User: What surface of the target, a helix-turn-helix domain-containing protein, does this 74-residue minibinder cover?

Target: MAKRFIQLAEVAEILDISSAQAYALVRSGDLPAIKVGGRGQWRVESTQLEDYIQRMYADTRAFVATHPLGSSADD

Starting binder: SIIEMMKAAFRAEDYARLRSLLSYLRRNTTNPFVKDFLAESMDSADEMARNGPDESEFEEMIAMTRNMIREHMQ

Structure prediction before any mutation:
């Protein structure tokens, strides 16, 4: 049975990023999260993490499409 | 270690000391997100002084702080 809400330390593990980067994601609003009781216990709903991952796949596809290898106009 | 000092402060319900330790860590980093997390943690210590201990929040504070020290503070 998968957890519906995930702690920041677990988000960092799942995405293979630092704890500071995981905090930055929720603090900026890029990864929607809640604070339990409004006290700094950050929790990420697993569906929000999945949606975030899908958005990152889309962003990467867009980046690759607009920055193909050898497409230098860098002079 | 700073982490053990934080645990001792929490056990003693000495939230002013916990806050001071968090403030010290905050001054010893240039990473803006680590600074912001530690500022939020200082606010949590202030809330514990008013409303009593929150062990669940403290456990998360310790886990994140330990990782950030390892990752970004020498």
């Amino acid at each position: 049975m998968a957890k519906r809400f995930i702690q920041l330390a677990e988000v960092a593990e799942i995405l293979d990023i630092s704890s500071a980067q995981a905090y930055a994601l929720v603090r900026s609003g890029d990864l929607p999260a809640i604070k339990v009781g409004g006290r700094g216990q950050w929790r990420v709903e697993s569906t929000q993490l999945e949606d975030y991952i899908q958005r990152m796949y889309a962003d990467t596809r867009a980046f690759v499409a607009t920055h193909p290898l050898g497409s230098s106009a860098d002079d | 270690s700073i982490i053990e000092m934080m645990k001792a402060a929490f056990r003693a319900e000495d939230y002013a000391r916990l806050r001071s330790l968090l403030s010290y860590l905050r001054r010893n980093t240039t990473n803006p997100f680590v600074k912001d997390f530690l500022a939020e943690s200082m606010d949590s210590a202030d809330e514990m002084a008013r409303n009593g201990p929150d062990e669940s929040e403290f456990e998360e504070m310790i886990a994140m702080t330990r990782n950030m020290i390892r990752e970004h503070m020498q």

Advisor: It covers a helical patch formed by the target's L8, A9, S19, A20, Y23 and A24, and a neighbouring loop region bearing Q41, W42 and the positively charged K35, R39 and R43. The binder meets this surface mainly with helices 3 and 4. All structures and binding effects here are model predictions and should not be taken as experimental findings. Each trial is compared with the template, meaning the best design so far.

User: What does D36Q+F37A do in the first trial?

Advisor: Predicted affinity is much lower. In the template, both helix 3 residues rest against the target's Y23, and binder D36 also hydrogen-bonds to that tyrosine and forms a salt bridge with target R27. The variant cannot be placed reliably, so losing the charge, the aromatic ring or both could be responsible.

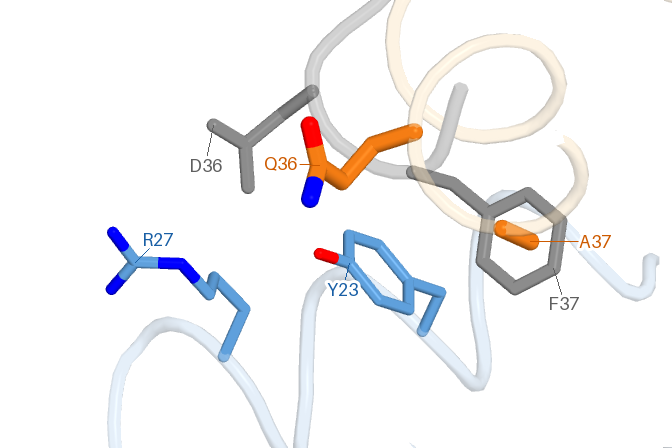
D36Q+F37A near target Y23 and R27, with old side chains in gray, new ones in orange and target residues in blue. Dashes in these pictures mark polar contacts in a single prediction; the discussion ignores those that don't recur across predictions.

User: What about A63E?

Advisor: It far outperforms the template in silico and takes its place. The alanine on helix 4 has no consistent partner, whereas the longer glutamate reaches the target's A9. Binder E57 also gains a salt bridge to target R39. Extra packing and more negative charge facing a basic surface may both help.

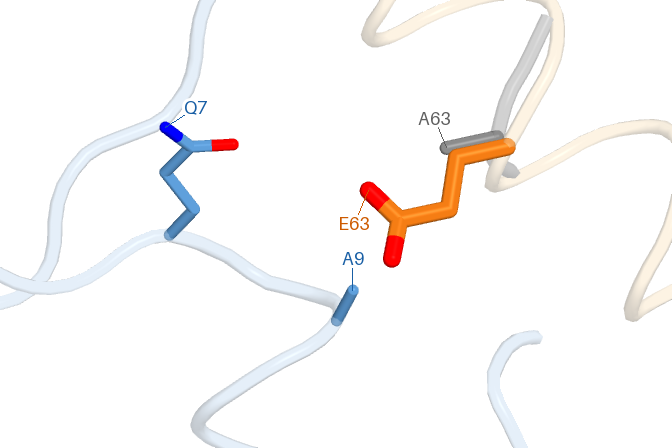
A63E beside target Q7 and A9.

User: How does E40D+H72Y fare?

Advisor: The pair is predicted to weaken binding greatly. Binder E40, on helix 3, normally hydrogen-bonds to target Y23 and W42 and pairs with K35, while binder H72, on helix 4, lies against target A20. The variant has no dependable binding geometry, and this trial cannot separate the changes.

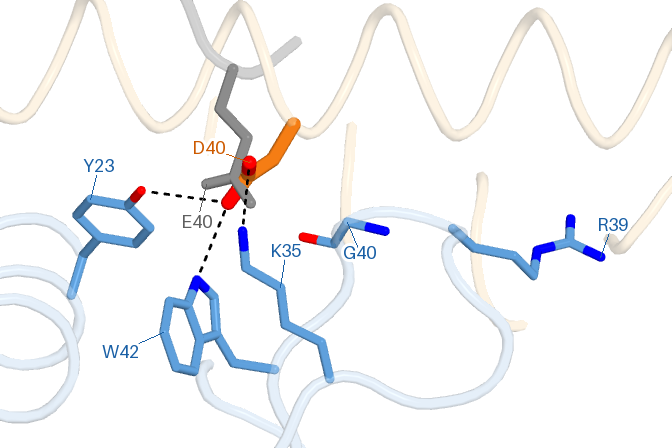
E40D among target Y23, K35, R39, G40 and W42.

User: And E40D alone?

Advisor: Predicted affinity is again far lower, so this change suffices for a large loss. Aspartate keeps the hydrogen bond to target Y23 but gives up W42 and K35, pairing with R39 instead. Binder D36 also loses its hydrogen bond to target Y23. Since aspartate carries the same charge and is one carbon shorter, reach appears to matter here.

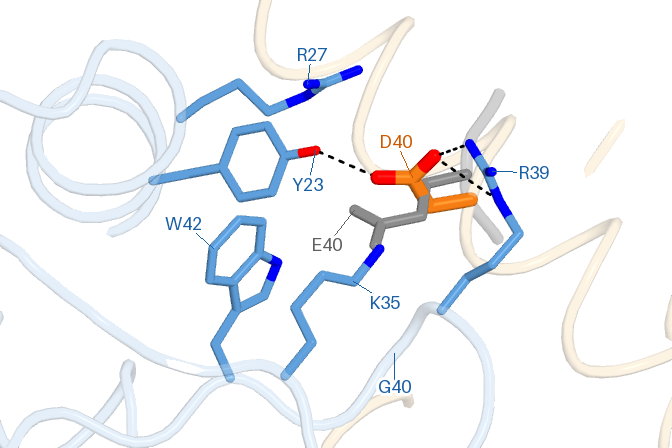
E40D with target Y23, R27, K35, R39, G40 and W42.

User: What happens with M64N?

Advisor: The modelled interface deteriorates. Methionine on helix 4 nestles against target L8, A9 and S19, while the shorter, polar asparagine only grazes L8 and A9. Binder E63 loses its packing too, although binder S44 gains a hydrogen bond to the backbone of target R39. This largely nonpolar patch probably prefers a long hydrophobic side chain.

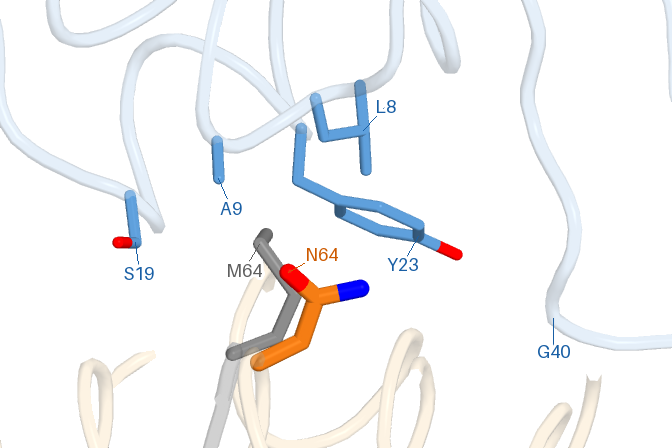
M64N near target L8, A9, S19, Y23 and G40.

User: What is the result of E57P+E60K?

Advisor: It is expected to reduce affinity sharply. On helix 4, binder E57 and E60 form salt bridges with target R39 and R43, respectively. The variant's contacts are uncertain, but proline may disturb the helix, and lysine would put a positive charge opposite an arginine.

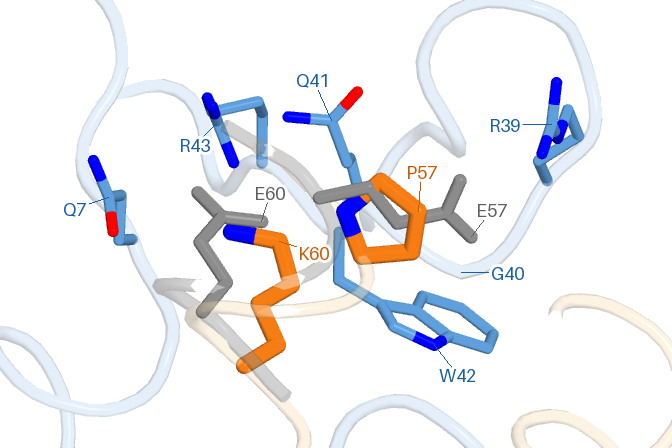
E57P+E60K laid onto the earlier design's pose, with target Q7, R39, G40, Q41, W42 and R43.

User: How about S56M+E71T?

Advisor: This variant underperforms in silico by a wide margin. In the template's helix 4, S56 hydrogen-bonds to target Q41, and E71 to the backbone of target S19. No trustworthy arrangement emerges for the variant. Methionine lacks serine's hydroxyl and threonine lacks glutamate's reach, so either could contribute.

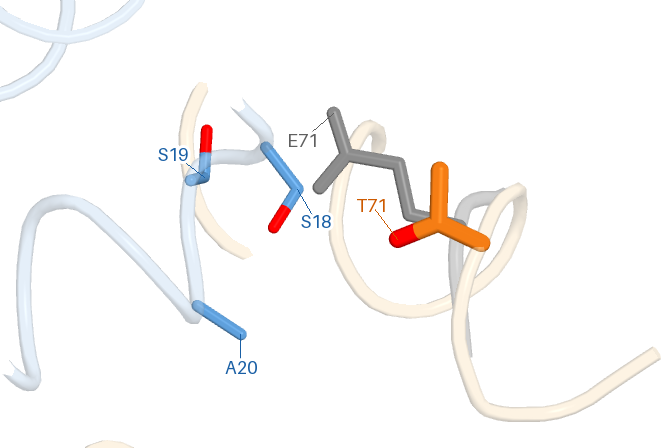
E71T beside target S18, S19 and A20.

User: What does F33D+D36E+E40D do?

Advisor: Predicted affinity is much lower with these helix 3 changes. Binder D33 still touches target A24, but binder E36 retains only packing, without the hydrogen bond to target Y23 or the salt bridge to R27. Binder D40 holds target Y23 and K35 yet again loses W42. E40D could account for the drop by itself, which leaves its companions hard to judge.

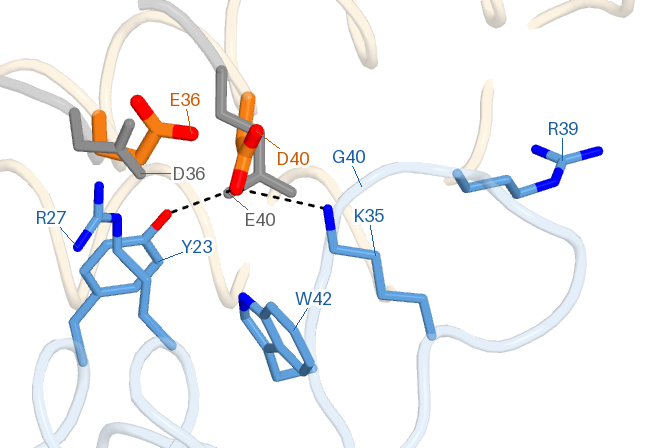
D36E+E40D among target Y23, R27, K35, R39, G40 and W42.

User: And E60Q?

Advisor: It is predicted to weaken binding. Glutamine trades the salt bridge with target R43 for a hydrogen bond and leaves target Q7 for Q41. Nearby, binder S56 loses its hydrogen bond and binder E57 its salt bridge. Glutamine is about the size of glutamate, which suggests that the negative charge itself is useful.

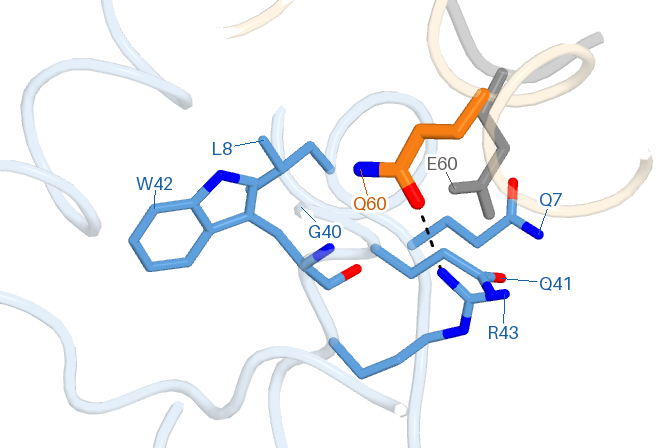
E60Q with target Q7, L8, G40, Q41, W42 and R43.

User: What comes of F37L+S44A?

Advisor: The modelled interface deteriorates severely. On the template's helix 3, F37 sits against target Y23, while S44 only brushes target R39 and G40. The variant's placement is unresolved. Both trials replacing F37 fare poorly, hinting that aromatic packing matters, but neither isolates it.

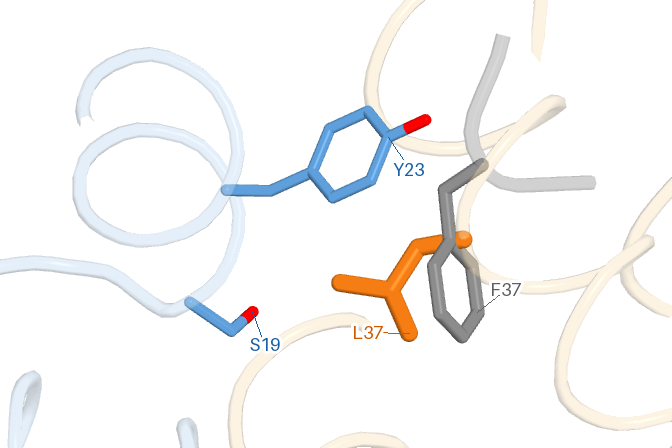
F37L near target S19 and Y23.

User: How does T30S+F33D+S44T compare?

Advisor: Predicted affinity is higher, and all three changes enter the template. Binder D33 touches target A20 as well as A24. Binder position 30, in a loop, still has no stable contact, and position 44 remains marginal. Elsewhere, the backbone of binder G52 gains a hydrogen bond to target R39, while binder D36 loses contacts with target Y23 and R27. A small repositioning may underlie the gain, but no single change can be credited.

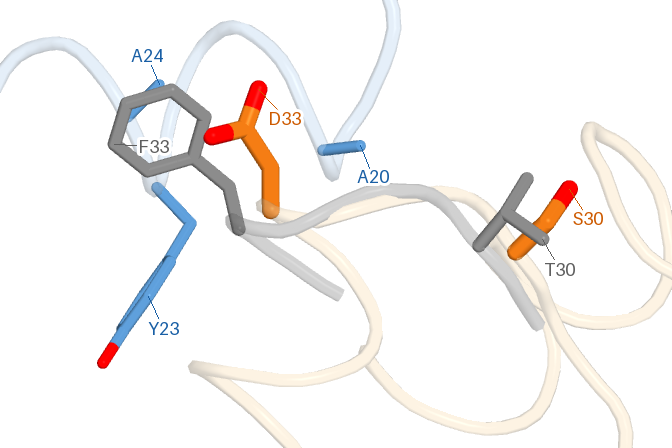
T30S+F33D with target A20, Y23 and A24.

User: What about D33F+M48W+M68I?

Advisor: The combination is expected to reduce affinity greatly. On helix 4, binder M68 lies against target S19 and A20, whereas isoleucine makes no lasting contact, and binder M64 also loses target A9. On helix 3, the restored F33 touches target A24 and R27, binder D36 regains polar contacts, and position 48 skims target R39 as before. Lost helix 4 packing is a plausible cause, though it is not isolated.

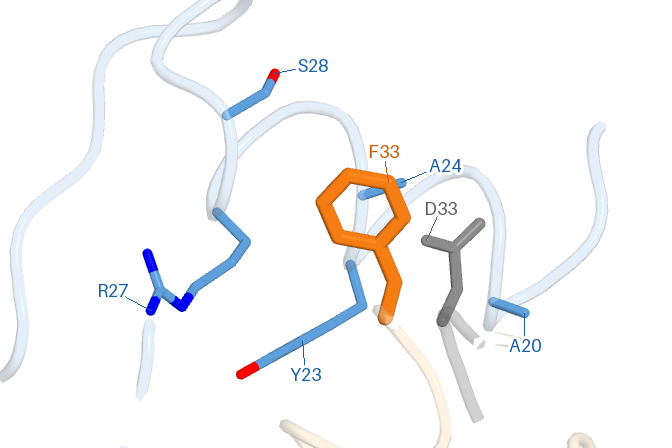
D33F near target A20, Y23, A24, R27 and S28.

User: What happens with E57Q+E60Y+E71L?

Advisor: It heavily underperforms the template in silico. The changes remove the glutamates that pair with target R39 and R43 and hydrogen-bond to the backbone of target G40 and S19. The new contacts cannot be read with confidence, but losing these polar anchors along helix 4 is a likely explanation.

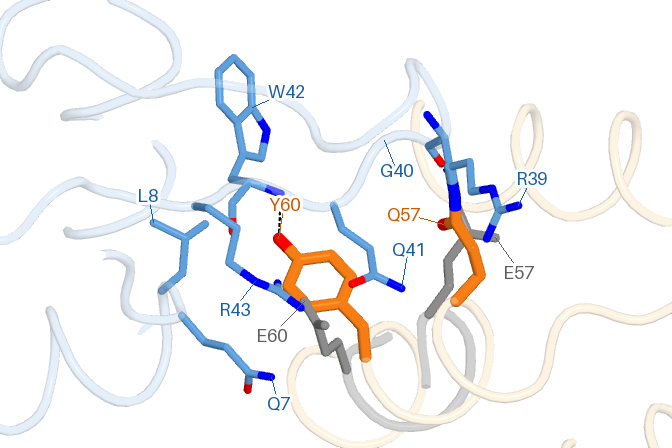
E57Q+E60Y among target Q7, L8, R39, G40, Q41, W42 and R43.

User: And D54Q+E60F?

Advisor: Predicted affinity is far lower. Binder D54, in a loop, hardly meets target Q41, whereas binder E60 hydrogen-bonds to that residue and pairs with target R43. The variant finds no convincing fit. E60F is the likelier cause, given that even the milder E60Q underperforms.

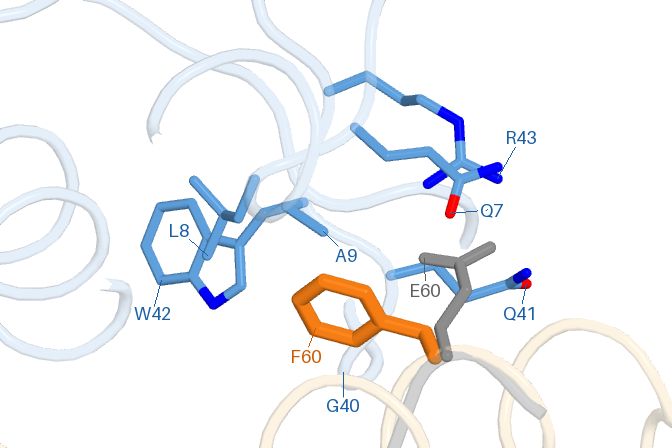
E60F laid onto the earlier design's pose, with target Q7, L8, A9, G40, Q41, W42 and R43.

User: What does E71L do by itself?

Advisor: It is predicted to weaken binding substantially. Leucine still touches target S18, but its side chain cannot hydrogen-bond to the S19 backbone. Binder E57 also loses its bond to the backbone of target G40. Target S19 lies at the start of a helix, where exposed backbone NH groups often favor an acidic partner, which may explain why packing alone falls short.

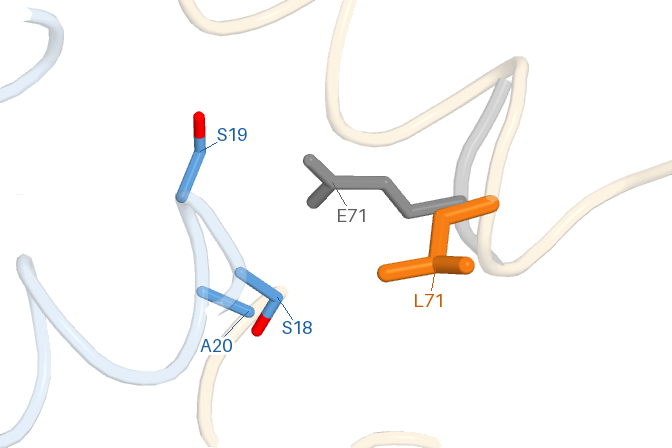
E71L beside target S18, S19 and A20.

User: How does E13K+P32K fare?

Advisor: The pair is expected to enhance affinity and is carried into the template. Neither binder position, 13 in a loop or 32 on helix 3, has a persistent target contact before or after. Binder E40 gains packing against target Y23, but the contacts do not really explain the result, and the effect may be indirect.

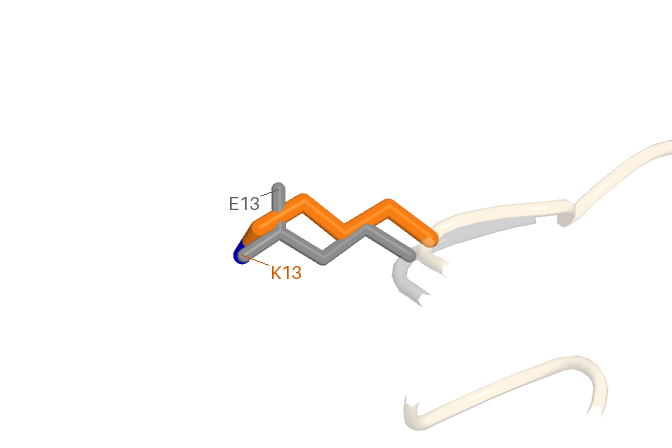
E13K, with no target residue close enough to be drawn.

User: What about D54L?

Advisor: Predicted affinity is essentially unchanged, so the template keeps D54. Either side chain only skirts target R39 and Q41, although with leucine binder E57 loses its hydrogen bond to the backbone of target G40. This peripheral loop position seems not to need its charge.

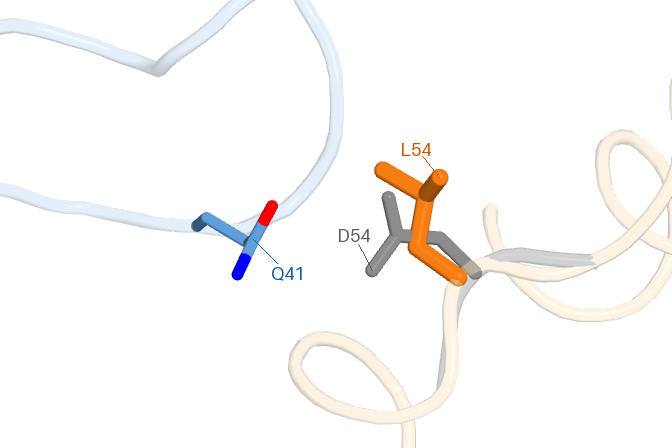
D54L near target Q41.

User: Which design is best overall?

Advisor: The one carrying E13K+T30S+P32K+F33D+S44T+A63E. Its predicted affinity is much higher than the starting binder's, and its interface is modelled with confidence.

Final binder: SIIEMMKAAFRAKDYARLRSLLSYLRRNTSNKDVKDFLAESMDTADEMARNGPDESEFEEMIEMTRNMIREHMQ

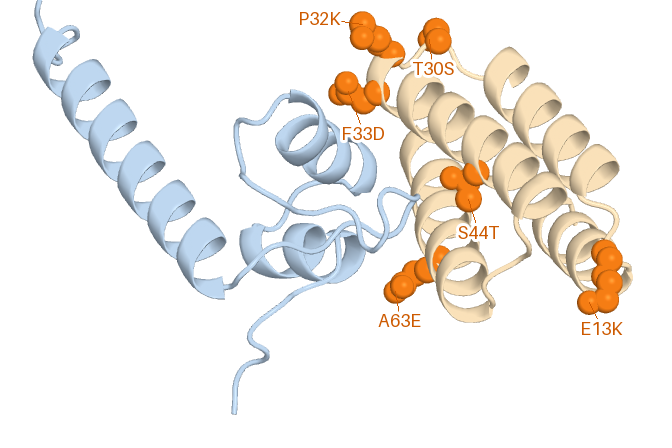
The whole final complex, with the target in pale blue, the binder in pale orange and side chains that differ from the start as orange spheres.

User: So what does this target want from a binder?

Advisor: The predictions favor long acidic side chains around a compact nonpolar patch. Single changes give the clearest support for binder E40 reaching target Y23, K35 and W42, binder E60 pairing with target R43, and binder E71 meeting the backbone of target S19. They also favor glutamate at binder position 63, beside target A9, and methionine at 64, against target L8, A9 and S19.

Combined changes suggest, less firmly, keeping the binder's aromatic F37 against target Y23, its acidic E57 beside target R39, and its flexible M68 over target S19 and A20. Binder positions 33, 44 and 54 appear more tolerant.

The changes to avoid, according to the predictions, are shortening the binder's E40, removing or reversing the charge of E60, making E71 nonpolar, and replacing M64 with a small polar residue.